# Shaping a Minibinder for an Archaeal Pentapeptide Repeat Protein

The target is a pentapeptide repeat-containing protein from Archaea, shown as a sequence that may be one domain of it. The binding site lies mainly on loops, with a smaller helical portion, and mixes charged and hydrophobic side chains.

Target sequence: MQDEGPIDWSFEGRQGAILHKVKAPNSNFRRCILEDADLSESNFEDSDFRKAAMRGANLMKTAFDNCDFRGTDLKKARMNMSVYRNCKFTGADLRGIRGKHAIWEGSDWWNAKLDEDLEKVLAKKWPKPSDE

Starting minibinder, 66 residues: MEDIDSKSYDDWDNLEIIVKKIDGKYYLLMSDGSTMSVDYFSDAMFWINKYKASGGFKNLKVKIEQ

All structures and effects on binding described here are computed, not measured in a laboratory. Each step mutates the reference, meaning the best design so far, and is compared with it.

## Step 1: Ala53Ser

Ala53Ser is predicted to be tolerated, leaving the reference unchanged. Alanine in this binder loop only grazes target Arg85, whereas serine forms a hydrogen bond to it. Binder Tyr9 also gains contact with target Gly99. The additions bring no clear benefit, perhaps because an exposed hydrogen bond largely replaces one made with water.

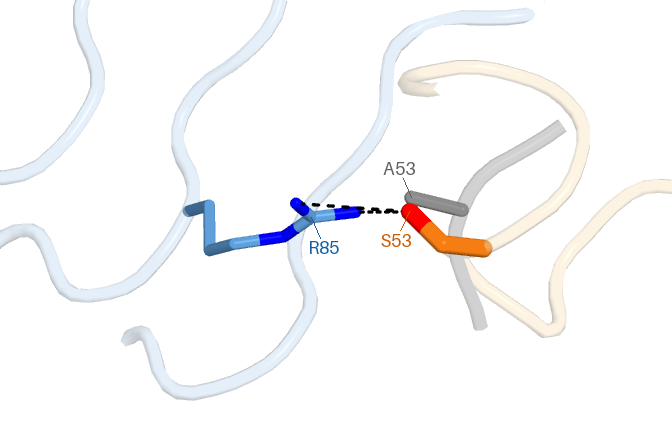
Ala53Ser beside target Arg85, with the old side chain gray, the new one orange and target residues blue. In every panel, a dashed line is a polar contact in that particular model; some don't hold up in repeat predictions, and the text doesn't count them.

## Step 2: Ser37Asp

With Ser37Asp, the modelled interaction stays about as strong, and the mutation is not retained. On the binder's third strand, a hydrogen bond to target Lys21 becomes a salt bridge. However, the new carboxylate also lies near target Glu41, so attraction and repulsion may roughly cancel.

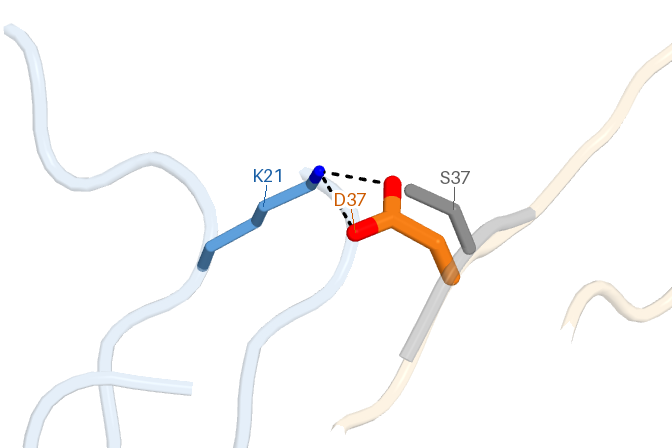
Ser37Asp with target Lys21.

## Step 3: Ser6Gly

Ser6Gly is superior by the score and becomes the reference. Either residue in this binder loop merely brushes target Arg98, so the differences lie elsewhere. Binder Lys7 no longer sits near that arginine's like charge, and binder Trp12 gains a hydrogen bond to the backbone of target Ala102. Binder Asp32 and Lys50 also gain packing against target Met81 and Asp65, respectively. Glycine's flexibility may let the loop settle more comfortably.

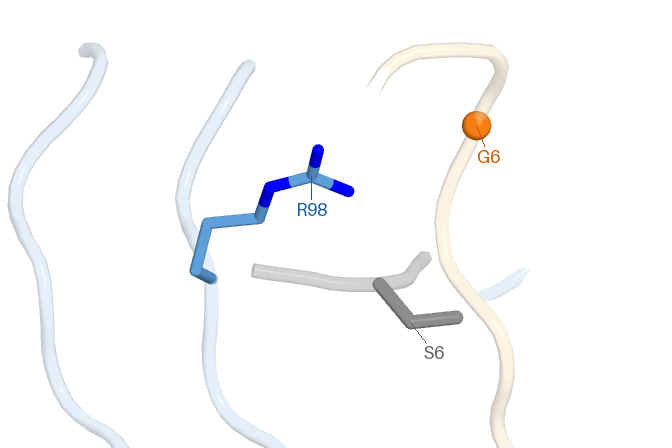
Ser6Gly near target Arg98, with the old binder overlaid on the new pose.

## Step 4: Lys50Gln

Lys50Gln gives a poorer predicted binder and is discarded. From the binder's helix, lysine forms salt bridges with target Glu45 and Asp65, packs against target Val83, and makes a backbone hydrogen bond with target Arg85. Glutamine has only a hydrogen bond to Arg85. Shorter and uncharged, it is probably a poor substitute beside the two carboxylates.

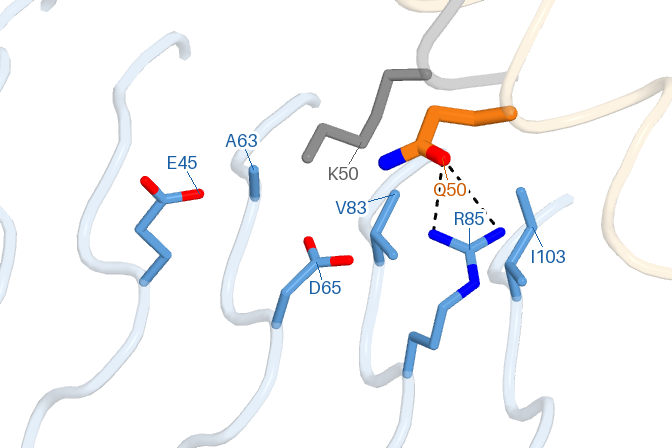
Lys50Gln among target Glu45, Asp65, Val83 and Arg85.

## Step 5: Met36Phe

Met36Phe is predicted to be harmful, so the reference stands. Methionine on the binder's third strand lies against target Glu41 and Lys61. The variant cannot be placed reliably, which leaves its contacts unknown. A rigid ring may fit less easily between these charged residues than a flexible chain does.

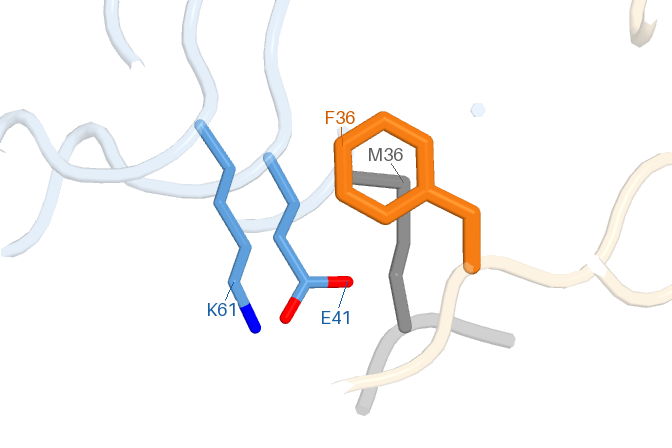
Met36Phe with target Glu41 and Lys61.

## Step 6: Tyr9Phe and Asp11Glu

Together, Tyr9Phe and Asp11Glu are predicted to be severely damaging, and neither is kept. In the reference, binder Tyr9 reaches from a loop to target Lys100, Asp117, Leu118 and Val121, while binder Asp11 lightly touches target Lys100 and His101. The variant has no dependable pose. Removing a hydroxyl and lengthening an acid are chemically modest changes, and either or both could be responsible.

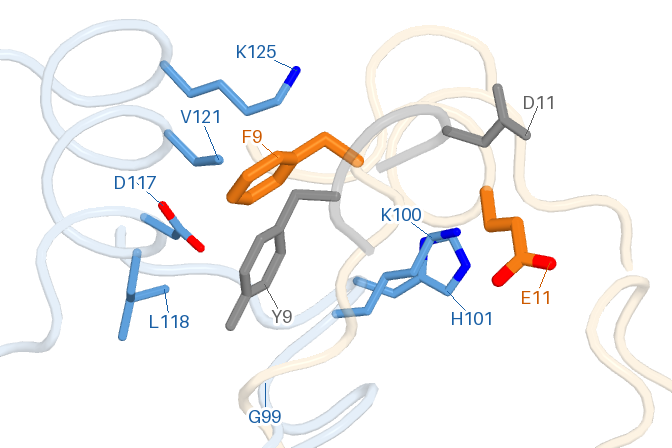
Tyr9Phe and Asp11Glu overlaid on the earlier pose, near target Lys100, His101, Asp117, Leu118 and Val121.

## Step 7: Asp13Leu and Lys50Ala

The combination of Asp13Leu and Lys50Ala is far inferior by the score and is dropped. In the reference, binder loop residue Asp13 pairs with target Lys125, and binder Lys50 pairs with target Glu45 and Asp65. Neither replacement can form a salt bridge, and the variant's placement is uncertain. Losing charge pairing at two separate patches is a plausible cause, though their shares cannot be separated.

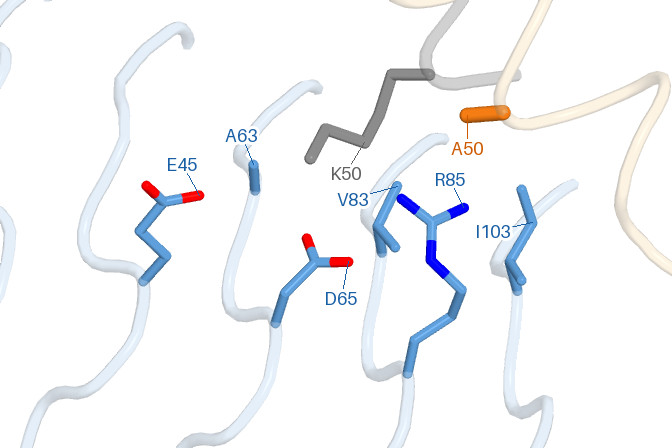
Lys50Ala with target Glu45, Asp65, Val83 and Arg85.

## Step 8: Phe46Met

The modelled interaction gets weaker with Phe46Met, and phenylalanine stays. Its ring on the binder's helix rests against target Met1, whereas methionine finds no lasting partner. Binder Tyr51 and Ser54 gain packing against target Ile103, but the hydrogen bonds from binder Trp12 to target Ala102 and from binder Ser34 to target Lys61 disappear. A broad ring here may help steady the wider interface.

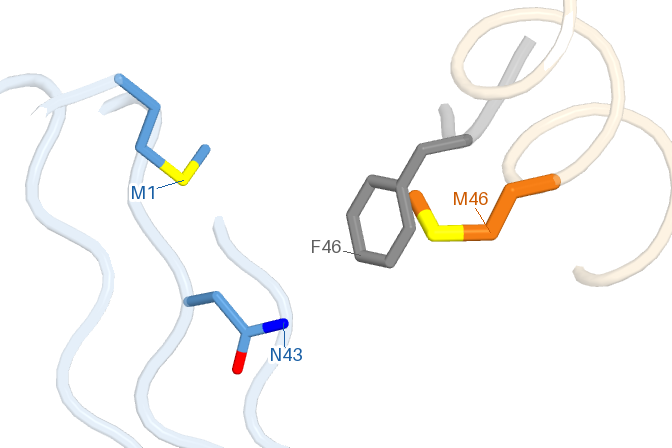
Phe46Met near target Met1 and Asn43.

## Step 9: Ser34Ile

Ser34Ile is inferior by the score and is not carried forward. On the binder's third strand, it exchanges a hydrogen bond to target Lys61 for packing against that lysine and target Met81. Meanwhile, binder Trp12 loses its hydrogen bonds with target His101 and Ala102 and its contact with target Leu118. The branched side chain may shift the binder, gaining local contact at a distant cost.

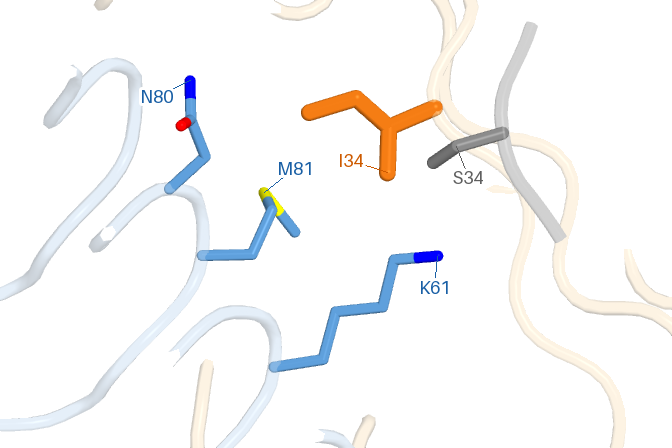
Ser34Ile with target Lys61, Asn80 and Met81.

## Step 10: Glu2Asp and Ile4Arg

Glu2Asp with Ile4Arg is predicted to be harmless but no improvement, so the reference remains. Both lie in the binder's N-terminal loop. Neither acid at position 2 holds a steady contact, and arginine at position 4 lacks even isoleucine's glancing touch on target Arg98. This end appears to contribute little. Binder Ser34 also loses its hydrogen bond to target Lys61, suggesting that this loss alone does not explain the previous step.

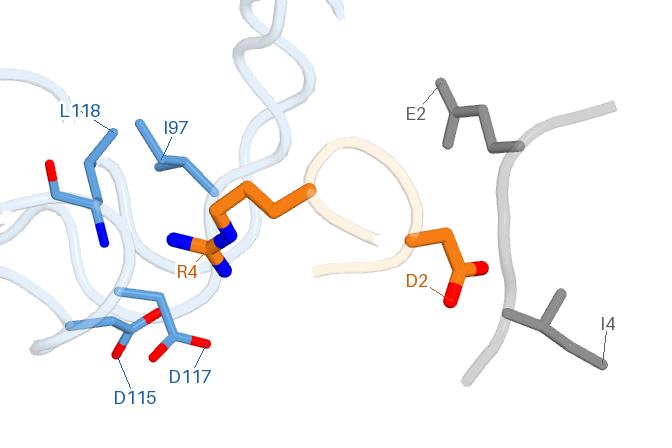
Glu2Asp and Ile4Arg, with the old binder overlaid on the new pose and target Ile97, Asp115, Asp117 and Leu118 drawn.

## Step 11: Thr35Asn and Phe46Trp

Thr35Asn and Phe46Trp together make a better predicted binder, and both enter the reference. Binder strand position 35 keeps its backbone hydrogen bond with target Lys61. On the helix, tryptophan packs against target Asn43 and Ala63 in place of Met1, while neighboring binder Trp47 loses contact with target Met1 and Ser42. The larger ring may cover this surface better, but the gain cannot be assigned to either mutation alone.

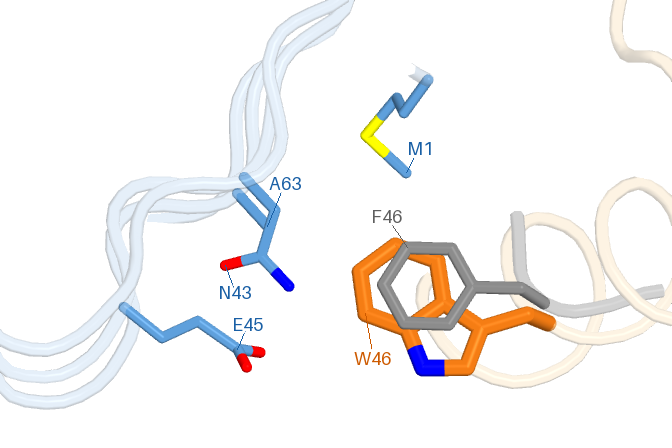
Phe46Trp with target Met1, Asn43, Glu45 and Ala63.

## Step 12: Phe57Leu

Phe57Leu is predicted to be advantageous and is carried forward. Leucine in this binder loop packs against target His101 and Ile103, just as phenylalanine does. Elsewhere, binder Met30 gains contact with target Lys61, and binder Lys50 loses packing against target Asp65 and Val83 while keeping its salt bridges. The smaller side chain may fit more easily, although the contacts offer no clear explanation.

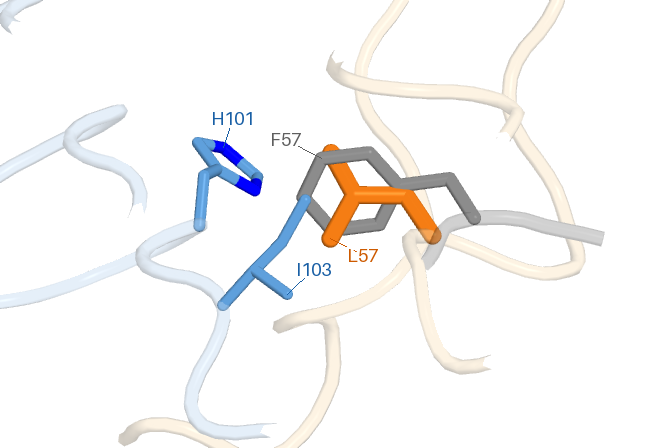
Phe57Leu against target His101 and Ile103.

## Step 13: Leu15Glu

Leu15Glu makes the modelled interaction much weaker, so leucine is retained. From a binder loop, leucine touches both target Met81 and His101, whereas glutamate reaches only the histidine. Binder Lys25 also comes near the like charge of target Lys21. The lost hydrophobic contact probably matters, and placing a carboxylate here without a salt bridge may add to the cost.

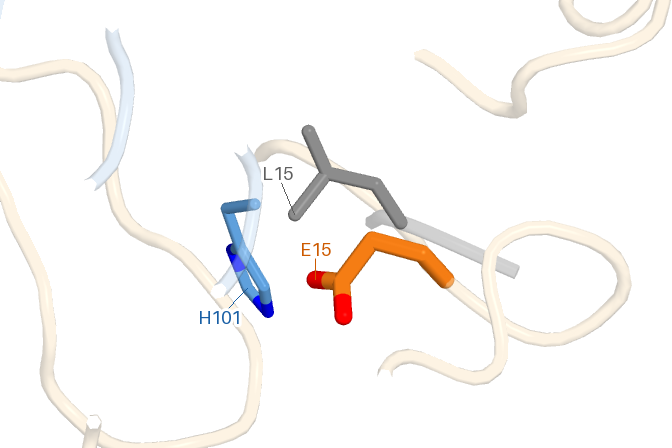
Leu15Glu beside target His101, with the old binder overlaid on the new pose.

## Step 14: Leu15Thr and Met36Arg

Pairing Leu15Thr with Met36Arg is predicted to be very harmful, and the reference is unchanged. No reliable pose emerges. Threonine may be too short to span target Met81 and His101 as leucine does, while arginine introduces positive charge where methionine lies against target Lys61 and Glu41. Either change could contribute.

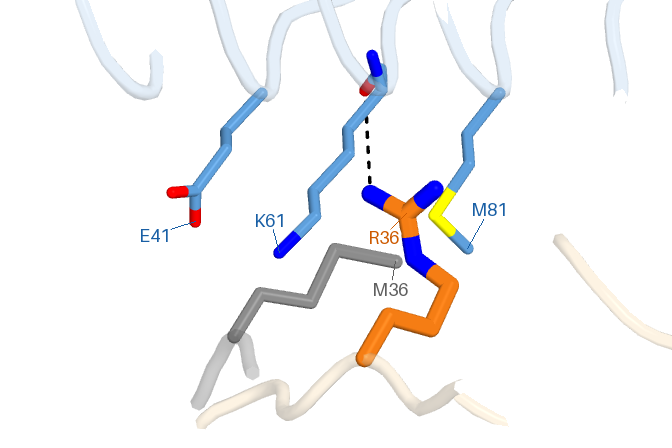
Met36Arg with target Glu41, Lys61 and Met81.

## Step 15: Leu15Ala

Leu15Ala yields a far poorer predicted binder and is set aside. Like glutamate, alanine keeps contact with target His101 but loses target Met81. The surrounding binder loop changes too: Asp10 gains contacts with target Lys100 and His101, but Tyr9 leaves target Asp117 and Val121, and Asp11 loses a salt bridge with target Lys100. Since alanine adds no charge, missing hydrophobic bulk is the likeliest explanation common to the replacements at this position.

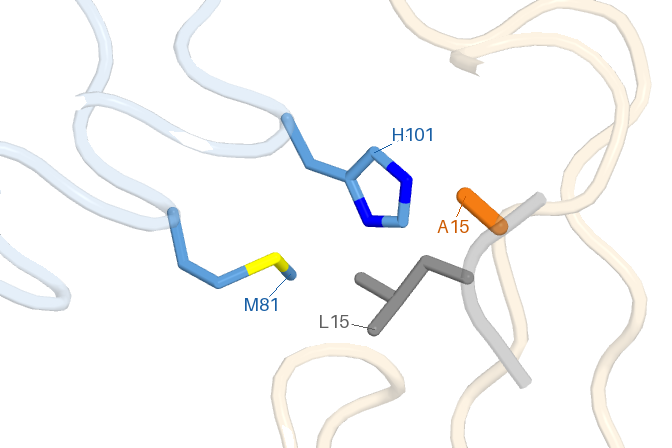
Leu15Ala with target Met81 and His101.

## Step 16: Met36Lys and Ser37Ala

Met36Lys with Ser37Ala is predicted to be damaging, and neither is adopted. Lysine preserves methionine's packing against target Glu41 and Lys61 and adds a hydrogen bond to the latter's backbone. Alanine, next along the binder strand, loses both of serine's hydrogen bonds with target Lys21. That loss may outweigh the new bond, though the added positive charge could also be at fault.

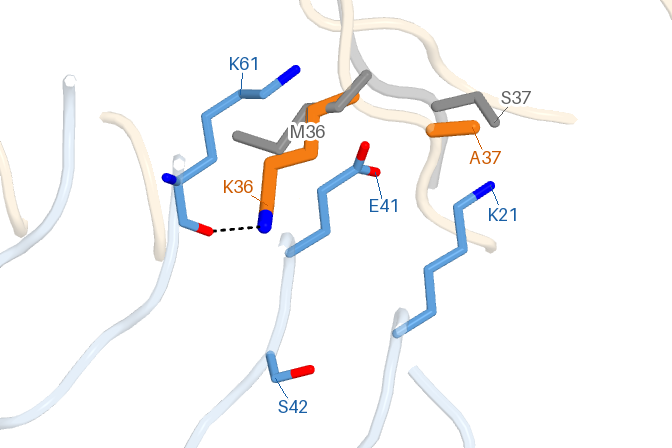
Met36Lys and Ser37Ala with target Lys21, Glu41, Ser42 and Lys61.

## Step 17: Trp46Pro and Lys50Leu

With Trp46Pro and Lys50Leu, the modelled interaction becomes far weaker, and both are rejected. Proline still touches target Ala63, but it lacks a backbone NH and may distort the binder's helix. Leucine packs against target Arg85 and forfeits the salt bridges to target Glu45 and Asp65, a loss consistent with step 4. A new salt bridge between binder Asp43 and target Lys23 does not make up for the combined changes.

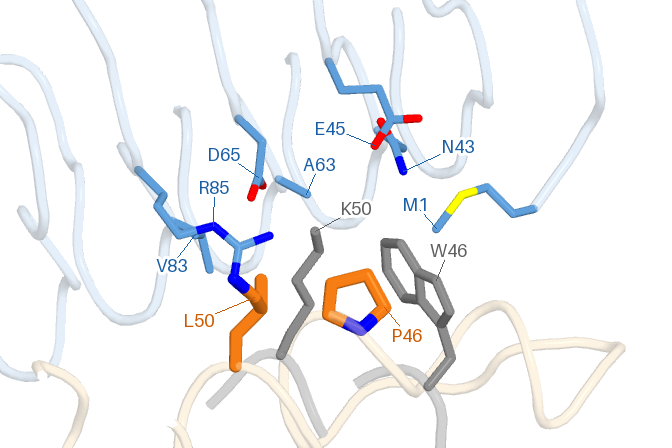
Trp46Pro and Lys50Leu with target Glu45, Ala63, Asp65 and Arg85.

## Step 18: Met36Gln and Ser54His

Met36Gln and Ser54His are predicted to be tolerated together, without displacing the reference. Glutamine keeps the contact with target Glu41 but loses target Lys61. At binder loop position 54, the hydrogen bond with target Arg85 involves the backbone and survives the swap. A flexible, neutral side chain thus seems acceptable at binder position 36, unless histidine masks a cost.

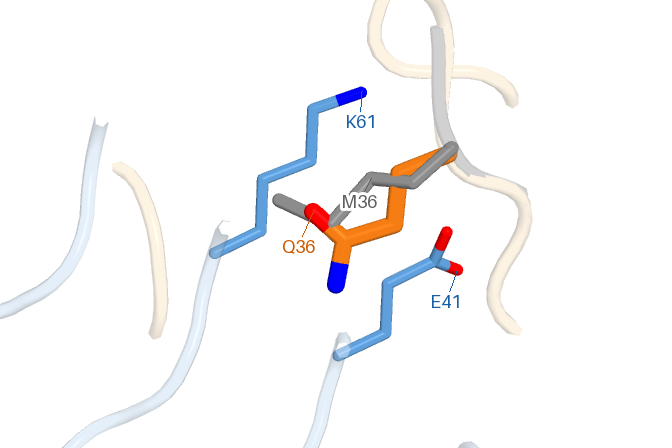
Met36Gln with target Glu41 and Lys61.

## What the target wants from a binder

The best design is the reference from step 12, carrying Ser6Gly, Thr35Asn, Phe46Trp and Phe57Leu. It is far superior to the start by the score, and its interface is predicted with confidence.

Final sequence: MEDIDGKSYDDWDNLEIIVKKIDGKYYLLMSDGSNMSVDYFSDAMWWINKYKASGGLKNLKVKIEQ

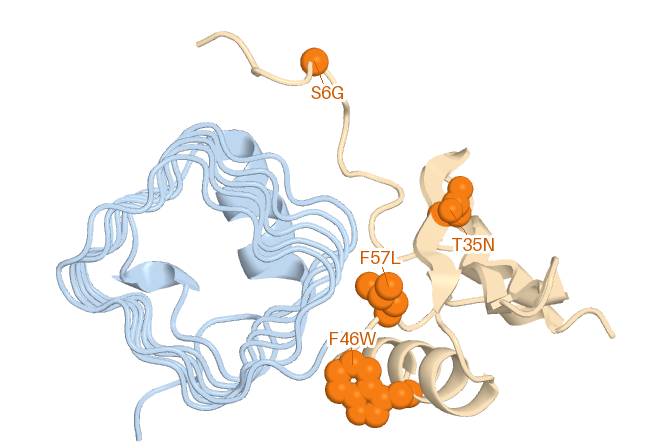
The final complex, with the target pale blue, the binder pale orange and the side chains that differ from the start as orange spheres.

The predictions favor a leucine-sized hydrophobic side chain at binder position 15, spanning target Met81 and His101, and a long, positive one at position 50, facing target Glu45 and Asp65. They also favor glycine at 6, leucine at 57 against target His101 and Ile103, and an aromatic ring at 46, with tryptophan supported in combination with Asn35. Along the binder's third strand, they suit a small residue at 34, a flexible neutral one at 36, and a polar partner for target Lys21 at 37.

Other binder residues carry much of the modelled interface but are never mutated alone. Tyr9 and Trp12 cover target Lys100, Leu118 and Val121, with Asp11 and Asp13 forming salt bridges to target Lys100 and Lys125. Trp47 lies over target residues 61 to 63, and Tyr51 meets target Met81.

The predictions argue against shrinking or charging binder position 15, neutralizing 50, or placing a bulky branch at 34 or a rigid ring at 36. They favor an added contact only when it leaves the rest of the interface well seated.